# Fitting an antibody to an AlpA family regulator

Our target is an AlpA family transcriptional regulator from Hyphomicrobiales, possibly a single domain of it. The site we are looking at is an arginine-rich loop and the helices and strands beside it.

Here is the target: MPRTSGRIETISWVPRGLCKEEAAYYIGVGTTKFDELVADRRMPRGKKIDGRIVWDRVQLDMAFSDLAEAGENAIDAALRKAG

And here is our starting antibody Fv: VH: EVQLVESGGGLVQPGGSLRLSCAASGFTFSDYDMNWVRQAPGKGLEWVGEIQHKYHDYTTHYAESVKGRFTISRDDSKNSLYLQMNSLKTEDTAVYYCARFPYPDGFTTDPEYRKAPWGQGTTVTVSS VL: DIVMTQTPLSLSVTPGQPASISCKSSQSLLRSPAPTPLNWVLQKPGQSPQRLIYEVSKRDSGVPDRFSGSGSGTDFTLKISRVEAEDVGVYYCMQQGGHSTFGQGTKLEIK

This is the structural model for those sequences.
């Protein structure tokens, strides 16, 4: 397995900080839906960095992994986490 | 000691305007989201809106009942929160509280951040 | 907005006896991995509101351990194991899973 040396330029790095459009795209929704998810706390809010609002991709991953699927209830979600 | 003190309440006619202030002390105001909550005479608590702190771009949200008529702002240099109320209606008659609601993300270990102080309230009466 | 429905709206309790207040939300308040944003707020007669419980079951500093919160999803309960005279007031559940909203309040009185 190559470490990072002579092959770095052929590997695309996923950005850590995402703007709203990138964050929405990353989790597979439009920006209107993304705004709803942030407003109702299903997704984290962005951080302000020098006049920009930026989302942490790791926080998006954590929130996305714990989203309830369509039709999933609290009991099923709790069993999935326990398992 | 953490304190929140509201002021600017009074009697105003329907259609009028009024600006409330909330003076904060005893904490780093710029680090905290702030909220307005009101209570009509003999009624329960009603959330009016929030303004988030500077690291979340001072984002505001409003209850539907006040959206378009009320504006929340803050001046971190003066440790002050404001509520501009326009096009007032008789149903806006209430005691208005400012409050510090921690954002419910669960990530902070700072016990000070978890505190949720309320002010003593200021009375707004909208009457002919 | 998420509607919070409390029962009962009024409760009269003999000192030393337990009390229980139910709160139901119109939508799930699960926000995993974030904690469930359900709070309990008390307004004593003539005073400003004060938070007692946050994240369903966590007591604020200075809140006696006779107060406990429980529940998940849409159904939440505040219990007082032994009601004291100082507990009189109006209890509200409050959610922060979007725009904040309060229940109607439950007035607790001593019988």
């Amino acid at each position: 397995m190559p470490r990072t040396s002579g092959r770095i330029e052929t590997i695309s790095w996923v950005p850590r900080g995402l703007c709203k459009e990138e964050a929405a795209y990353y989790i597979g929704v439009g920006t209107t839906k993304f705004d709803e998810l942030v407003a109702d706390r299903r997704m984290p809010r962005g951080k302000k960095i020098d006049g920009r609002i930026v989302w942490d991709r790791v926080q998006l991953d954590m929130a996305f992994s714990d989203l309830a699927e369509a039709g999933e209830n609290a009991i099923d979600a709790a069993l999935r986490k326990a398992g | 000691e953490v304190q929140l003190v509201e002021s600017g309440g009074g009697l105003v006619q329907p259609g009028g305007s009024l600006r409330l202030s909330c003076a904060a002390s005893g904490f780093t105001f710029s680090d905290y989201d702030m909220n307005w909550v009101r209570q009509a005479p003999g009624k329960g608590l009603e959330w009016v809106g929030e303004i988030q702190h500077k690291y979340h771009d001072y984002t505001t949200h409003y209850a539907e009942s006040v959206k378009g008529r009320f504006t929340i702002s803050r001046d971190d240099s003066k440790n002050s929160l404001y509520l501009q109320m326009n096009s007032l209606k008789t149903e806006d008659t209430a005691v208005y509280y400012c409050a510090r609601f921690p954002y419910p993300d669960g990530f902070t270990t700072d016990p000070e951040y978890r505190k949720a102080p309320w002010g003593q309230g200021t009375t707004v009466t909208v009457s002919s | 907005d998420i509607v919070m429905t409390q029962t009962p709206l009024s409760l009269s309790v003999t000192p030393g006896q337990p009390a229980s207040i139910s709160c139901k939300s119109s939508q799930s308040l699960l926000r995993s991995p974030a904690p469930t944003p359900l709070n309990w707020v008390l307004q004593k007669p003539g005073q400003s509101p004060q938070r007692l419980i946050y994240e369903v079951s966590k007591r604020d500093s200075g809140v006696p351990d006779r107060f406990s919160g429980s529940g998940s999803g849409t159904d939440f309960t505040l219990k007082i194991s032994r009601v004291e005279a100082e507990d009189v007031g109006v209890y509200y559940c409050m959610q922060q899973g979007g725009h904040s909203t309060f229940g109607q309040g439950t007035k607790l009185e001593i019988k």

At the outset, the heavy chain gathers around the target's Arg45 and Lys48, while the light chain reaches Asp40 to Arg42 and the helix bearing Met62, Ala63 and Asp66. Antibody residues are always labelled heavy-chain or light-chain, so the others belong to the target, and numbering is sequential along each chain.

All structures and binding effects here are computed, with none tested experimentally. We compare each candidate with the baseline, the best design so far.

## 1. Heavy-chain His56Tyr and light-chain Pro33Phe

Heavy-chain His56 hydrogen-bonds to Arg45 and the Gly46 backbone, and light-chain Pro33 rests against Met62, Ala63 and Asp66. With tyrosine and phenylalanine in their places, predicted binding is far better, and this becomes our baseline.

The pose shifts. The tyrosine keeps the Gly46 bond and lies against Val38 and Arg45, while the phenylalanine covers Pro44, Met62 and Ala63 and bonds through its backbone to Gln59. Both rings probably bury more nonpolar surface, though we cannot divide the credit.

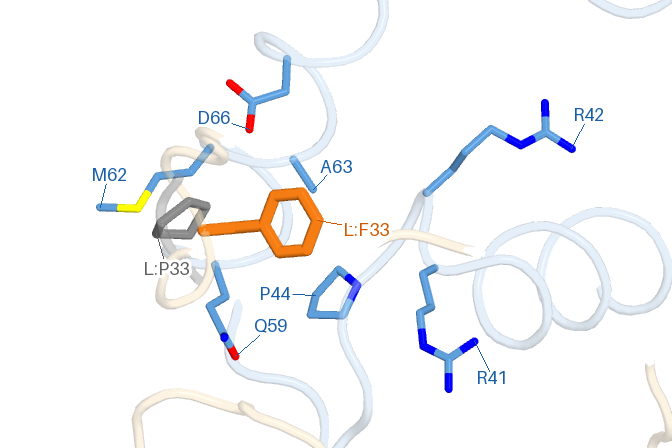
Light-chain Pro33Phe, old side chain gray and new orange, with target residues including Pro44, Met62 and Ala63 in blue. Dashes in these pictures mark polar contacts in a single prediction; the text goes by what most predictions agree on, which may be fewer bonds.

## 2. Heavy-chain Gln52Asp

Heavy-chain Gln52 leans on Ala39 and hydrogen-bonds to its backbone. After the mutation to aspartate, the antibody is predicted to bind more loosely, so glutamine stays.

Aspartate forms a salt bridge with Arg45, but Ala39 loses contact with this position and with heavy-chain Thr59 and His61. The charge pair apparently cannot repay that loss.

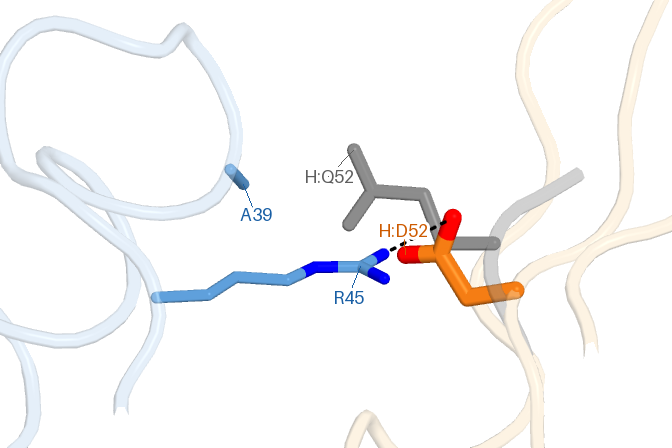
Heavy-chain Gln52Asp with the target's Ala39 and Arg45.

## 3. Light-chain Gly98Ala

Light-chain Gly98 makes a backbone hydrogen bond to Arg41. Built from the baseline, the alanine candidate is modelled as the stronger binder, and we carry it forward.

The new methyl group sits against Asp40. That contact may help, as may a stiffer loop, since alanine allows fewer backbone conformations than glycine.

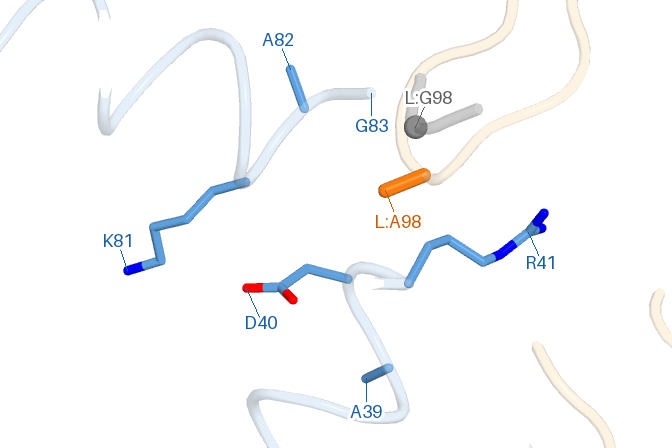
Light-chain Gly98Ala with the target's Ala39, Asp40 and Arg41.

## 4. Heavy-chain Tyr56Arg and light-chain Ser32Arg

Heavy-chain Tyr56 contacts Val38, Arg45 and Gly46, while light-chain Ser32 hydrogen-bonds to Asp66 and the Met62 backbone. With arginine at both, we expect the target to be bound far worse, and the baseline stands.

No reliable arrangement of the complex emerges, so we have no new contacts to read. Repulsion near Arg45 and crowding at the serine's position are both plausible.

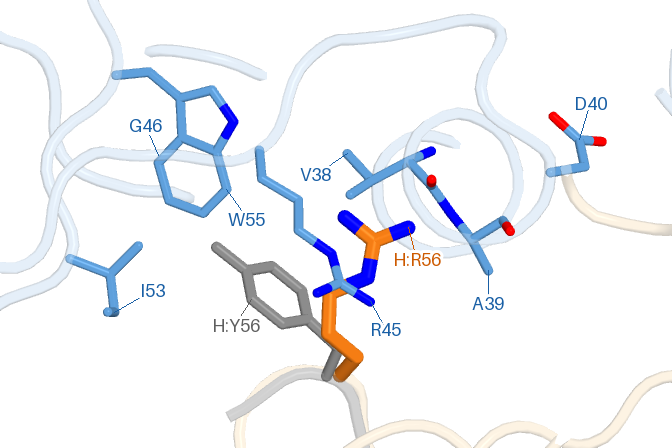
Heavy-chain Tyr56Arg, laid onto the baseline pose, with the target's Val38, Arg45 and Gly46.

## 5. Light-chain Gly97Arg

Light-chain Gly97 uses its backbone to hydrogen-bond with Arg41. The arginine candidate is one to drop, with weaker predicted binding.

It reaches Ile75, but the Arg41 bond disappears and light-chain Ala98 leaves Asp40. A long, positive side chain probably sits poorly so near the target's own arginine.

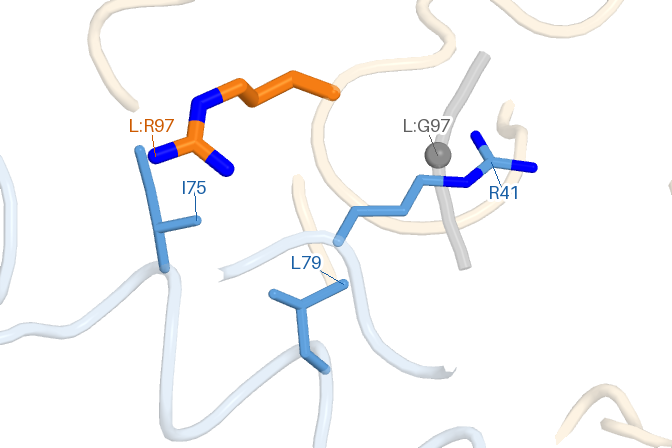
Light-chain Gly97Arg with the target's Arg41, Ile75 and Leu79.

## 6. Heavy-chain Thr59Val and Asp105His

Heavy-chain Thr59 rests on Ala39, and heavy-chain Asp105 only grazes Gln59. With valine and histidine in place, computed binding is far worse, and we keep neither.

Valine scarcely reaches Ala39, and histidine finds no lasting partner. The pose shifts, breaking the salt bridge from heavy-chain Asp31 to Lys48 and light-chain contacts with Met62. The damage seems to spread across the interface, and either mutation could be responsible.

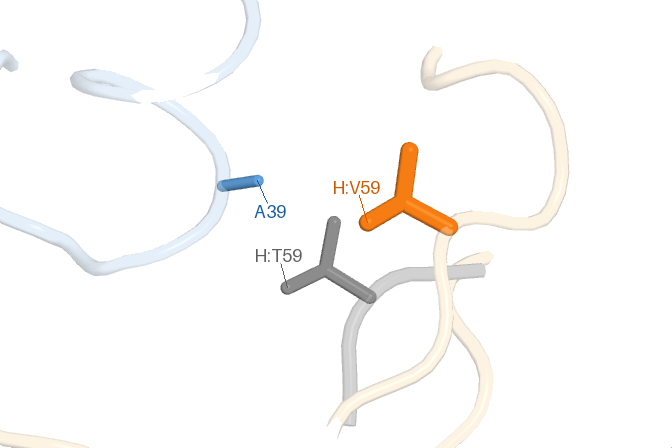
Heavy-chain Thr59Val with the target's Ala39.

## 7. Heavy-chain Tyr56Arg and light-chain Phe33Lys

Heavy-chain Tyr56 covers Val38 and Arg45, and light-chain Phe33 covers Pro44, Met62 and Ala63. After both rings give way to positive side chains, the antibody is expected to bind far more loosely. We keep the rings.

The complex cannot be placed with confidence. Putting charges against nonpolar patches beside a basic loop is probably costly, although neither mutation is tested alone.

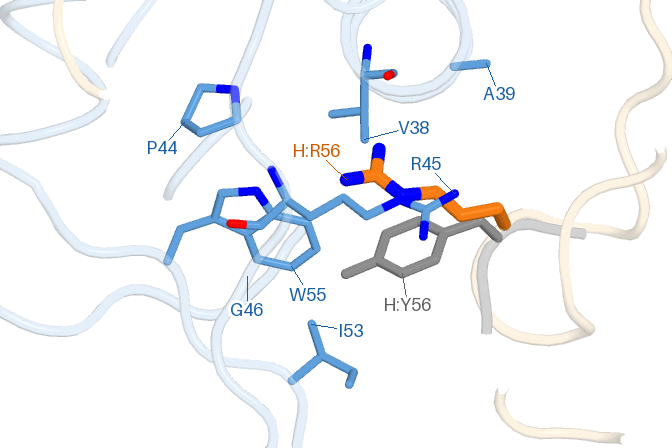
Heavy-chain Tyr56Arg, laid onto the baseline pose, with the target's Val38, Pro44 and Arg45.

## 8. Heavy-chain Gln52Glu

We return to heavy-chain Gln52 and its hold on Ala39. The glutamate candidate comes out as the weaker binder in the prediction, leaving the baseline unchanged.

It bridges to both Arg41 and Arg45, yet lets go of Ala39. Glutamate has nearly glutamine's shape but cannot donate a side-chain hydrogen bond, which suggests that the neutral amide matters more here than added charge pairs.

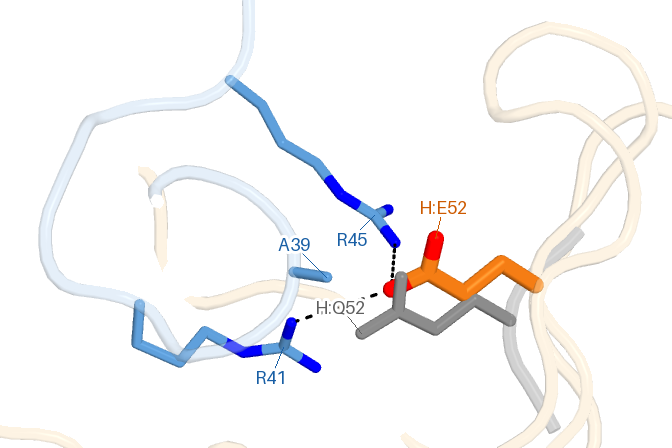
Heavy-chain Gln52Glu with the target's Ala39, Arg41 and Arg45.

## 9. Heavy-chain His53Trp

Heavy-chain His53 makes only glancing contact with Arg45. Following the mutation to tryptophan, we expect the target to be bound worse, so we set it aside.

The larger ring meets Ile53, and heavy-chain Phe107 gains contact with Gln59. These gains do not explain the result.

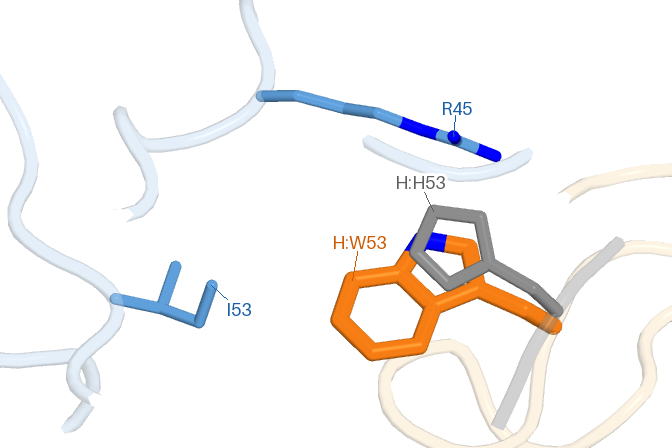
Heavy-chain His53Trp with the target's Arg45 and Ile53.

## 10. Heavy-chain His53Glu and Asp57Asn

Heavy-chain His53 hardly engages Arg45, and heavy-chain Asp57 sits near another negative charge, Asp35. The candidate with glutamate and asparagine is a keeper, predicted to bind better, and becomes the baseline.

Glutamate forms salt bridges with Arg45 and Lys48, while asparagine hydrogen-bonds to Asp35. Heavy-chain Phe107 also settles against Gly46 and Gln59. Added attraction and relieved repulsion may both contribute, but we see only their combined effect.

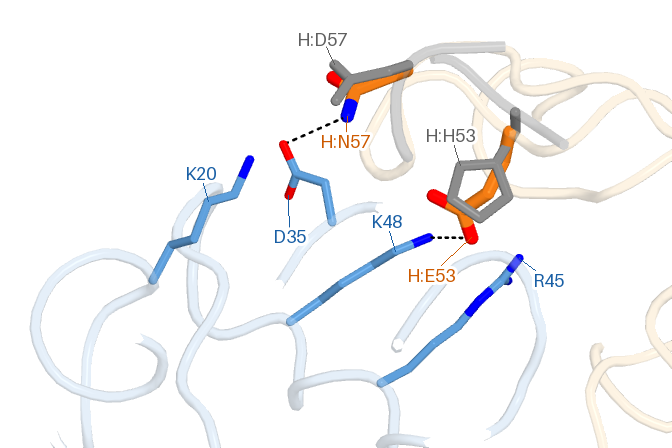
Heavy-chain His53Glu and Asp57Asn with the target's Lys20, Asp35, Arg45 and Lys48.

## 11. Heavy-chain Tyr55Trp and Thr59His

Heavy-chain Tyr55 lies against Lys48 and Ile53, and heavy-chain Thr59 against Ala39. With tryptophan and histidine in place, modelled binding is about the same, so the baseline holds.

Both replacements preserve those contacts, and tryptophan adds Gly51, while heavy-chain Glu53 loses its bridge to Arg45. These changes may be minor, or may cancel.

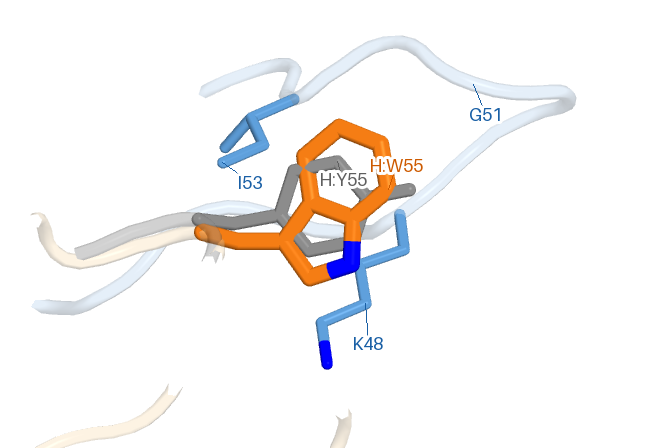
Heavy-chain Tyr55Trp with the target's Lys48, Gly51 and Ile53.

## 12. Heavy-chain Tyr55Phe

Here heavy-chain Tyr55, resting on Lys48 and Ile53, loses just its hydroxyl. After this mutation, the antibody is predicted to bind much as before, and we retain tyrosine.

Phenylalanine touches the same residues, so the hydroxyl looks dispensable. The bridge from heavy-chain Glu53 to Arg45 goes again, without evident cost.

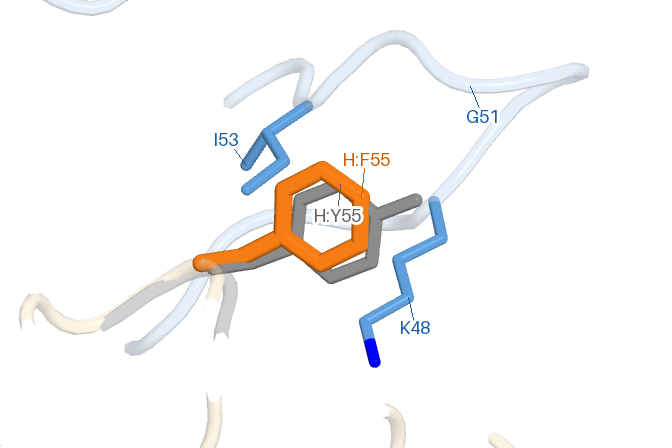
Heavy-chain Tyr55Phe with the target's Lys48, Gly51 and Ile53.

## 13. Heavy-chain Gln52Arg and Phe107Tyr

Heavy-chain Gln52 holds Ala39, while heavy-chain Phe107 lies across Gly46, Lys47 and Gln59. Built with arginine and tyrosine, this candidate is computed to be much the weaker binder, and goes no further.

Tyrosine adds hydrogen bonds and arginine keeps the Ala39 backbone bond, but its charge lands near Arg41 and Arg45. Heavy-chain Asp33 loses its Arg45 salt bridge, and heavy-chain Tyr56 its Gly46 bond. Repulsion is a likely cause, though we cannot clear the new tyrosine.

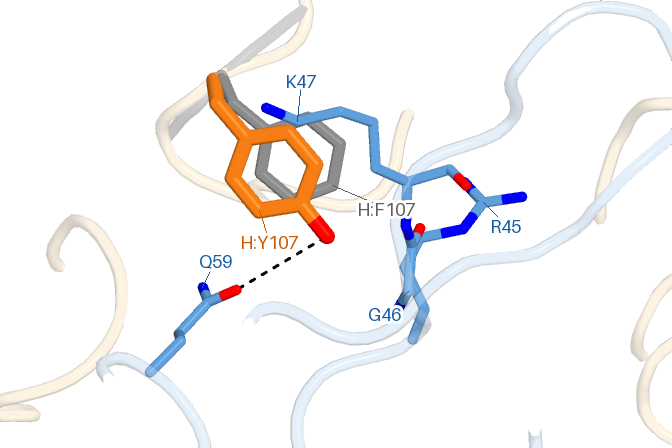
Heavy-chain Phe107Tyr with the target's Gly46, Lys47 and Gln59.

## 14. Light-chain Ser32Gly and Gly97Arg

Light-chain Ser32 hydrogen-bonds to Met62 and Asp66, and light-chain Gly97 to Arg41. Following these mutations, the target is predicted to be held less well, so neither is adopted.

The pose moves, the new glycine retains only a backbone bond to Asp66, and arginine again trades Arg41 for Ile75. Since that arginine is unfavorable alone, we cannot say what losing serine costs.

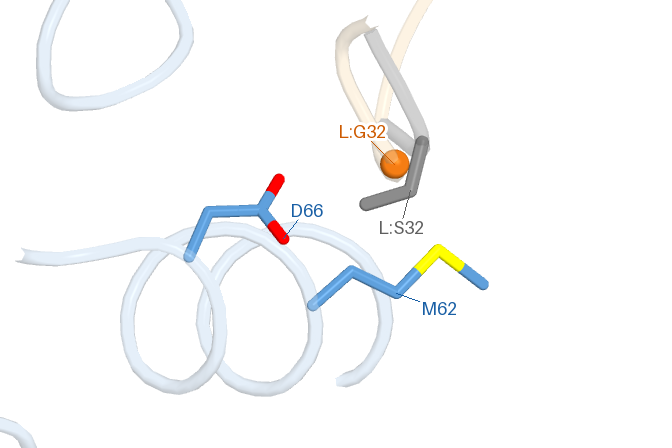
Light-chain Ser32Gly with the target's Met62 and Asp66.

## 15. Heavy-chain Tyr56Leu and Phe107Ser

Heavy-chain Tyr56 touches Val38 and Arg45 and bonds to Gly46, while heavy-chain Phe107 covers Gly46, Lys47 and Gln59. We drop the leucine and serine candidate, whose predicted binding is worse.

Leucine preserves the packing but cannot make the hydrogen bond, serine only brushes Gly46 and Lys47, and the pose shifts. Together they probably loosen the fit around Gly46.

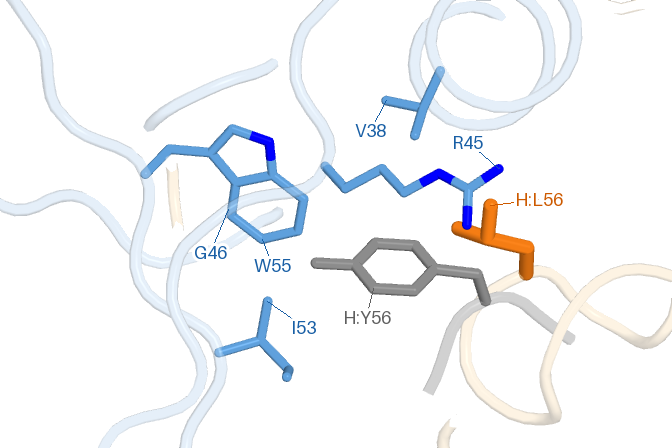
Heavy-chain Tyr56Leu with the target's Val38, Arg45 and Gly46.

## 16. Heavy-chain Gln52Val

Now heavy-chain Gln52, the partner of Ala39, becomes short and nonpolar. With valine in place, we expect worse binding, and glutamine remains.

Valine falls almost out of reach of Ala39. Heavy-chain Tyr55 moves from Lys48 toward Lys20 and Trp55, and heavy-chain Glu53 loses Lys48 too. None of the replacements reproduces glutamine's combined packing and hydrogen bonding at Ala39, which may be their shared weakness.

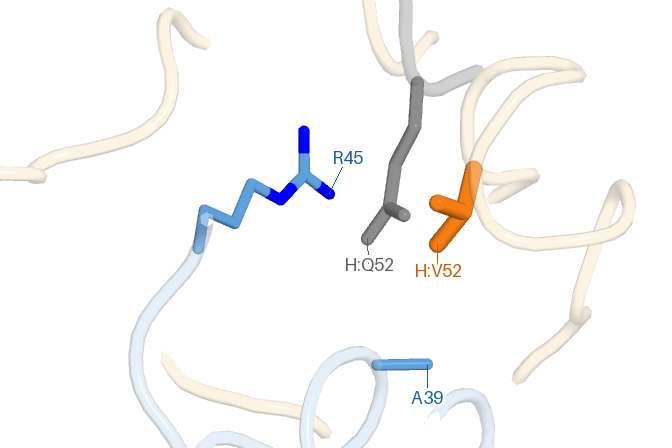
Heavy-chain Gln52Val with the target's Ala39 and Arg45.

## 17. Heavy-chain Tyr55Ile and light-chain Gly97Ala

Heavy-chain Tyr55 contacts Lys48 and Ile53, and light-chain Gly97 bonds to Arg41. After the mutations to isoleucine and alanine, computed binding is about unchanged, and we keep the baseline.

Isoleucine retains Ile53, alanine hardly meets Arg41, and light-chain Ala98 leaves Asp40. However, light-chain His99 now supplies a backbone bond to Arg41, which may compensate.

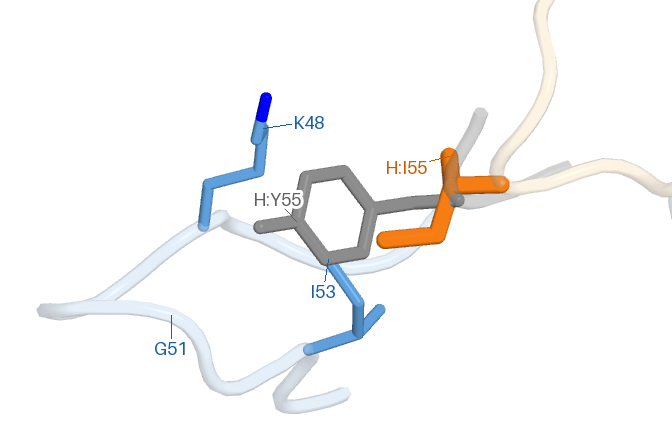
Heavy-chain Tyr55Ile with the target's Lys48, Gly51 and Ile53.

## What this target wants

Our best design is candidate 10, predicted to bind far better than the start, with a confidently modelled interface. It carries heavy-chain His53Glu, His56Tyr and Asp57Asn, with light-chain Pro33Phe and Gly98Ala.

Here is its sequence: VH: EVQLVESGGGLVQPGGSLRLSCAASGFTFSDYDMNWVRQAPGKGLEWVGEIQEKYYNYTTHYAESVKGRFTISRDDSKNSLYLQMNSLKTEDTAVYYCARFPYPDGFTTDPEYRKAPWGQGTTVTVSS VL: DIVMTQTPLSLSVTPGQPASISCKSSQSLLRSFAPTPLNWVLQKPGQSPQRLIYEVSKRDSGVPDRFSGSGSGTDFTLKISRVEAEDVGVYYCMQQGAHSTFGQGTKLEIK

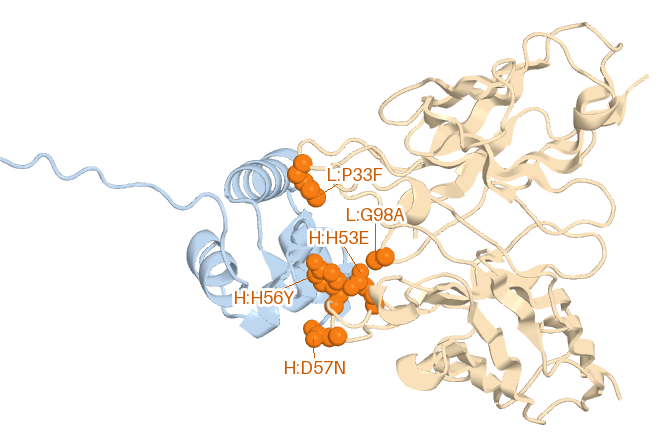
The final complex, target pale blue and antibody pale orange, with side chains that differ from the start as orange spheres.

The predictions favor aromatic rings at heavy-chain 56 and light-chain 33, covering Val38 and the patch around Pro44 and Met62, supported by heavy-chain Tyr103 and Phe107. They favor acids at heavy-chain 31, 33, 50 and 53 facing Arg41, Arg45 and Lys48, and a neutral amide at heavy-chain 57 beside Asp35. Much of this rests on paired mutations or contacts alone.

Single mutations support alanine at light-chain 98 and glutamine at heavy-chain 52, where even new salt bridges do not replace the fit to Ala39. Light-chain 97 seems best kept small, and light-chain Ser32 supplies hydrogen bonds to the helix, while heavy-chain 55 accepts several bulky hydrophobic side chains. The predictions argue against tryptophan at heavy-chain 53, against giving up contacts at Ala39 or Gly46, and against adding positive charge near the target's arginine-rich loop.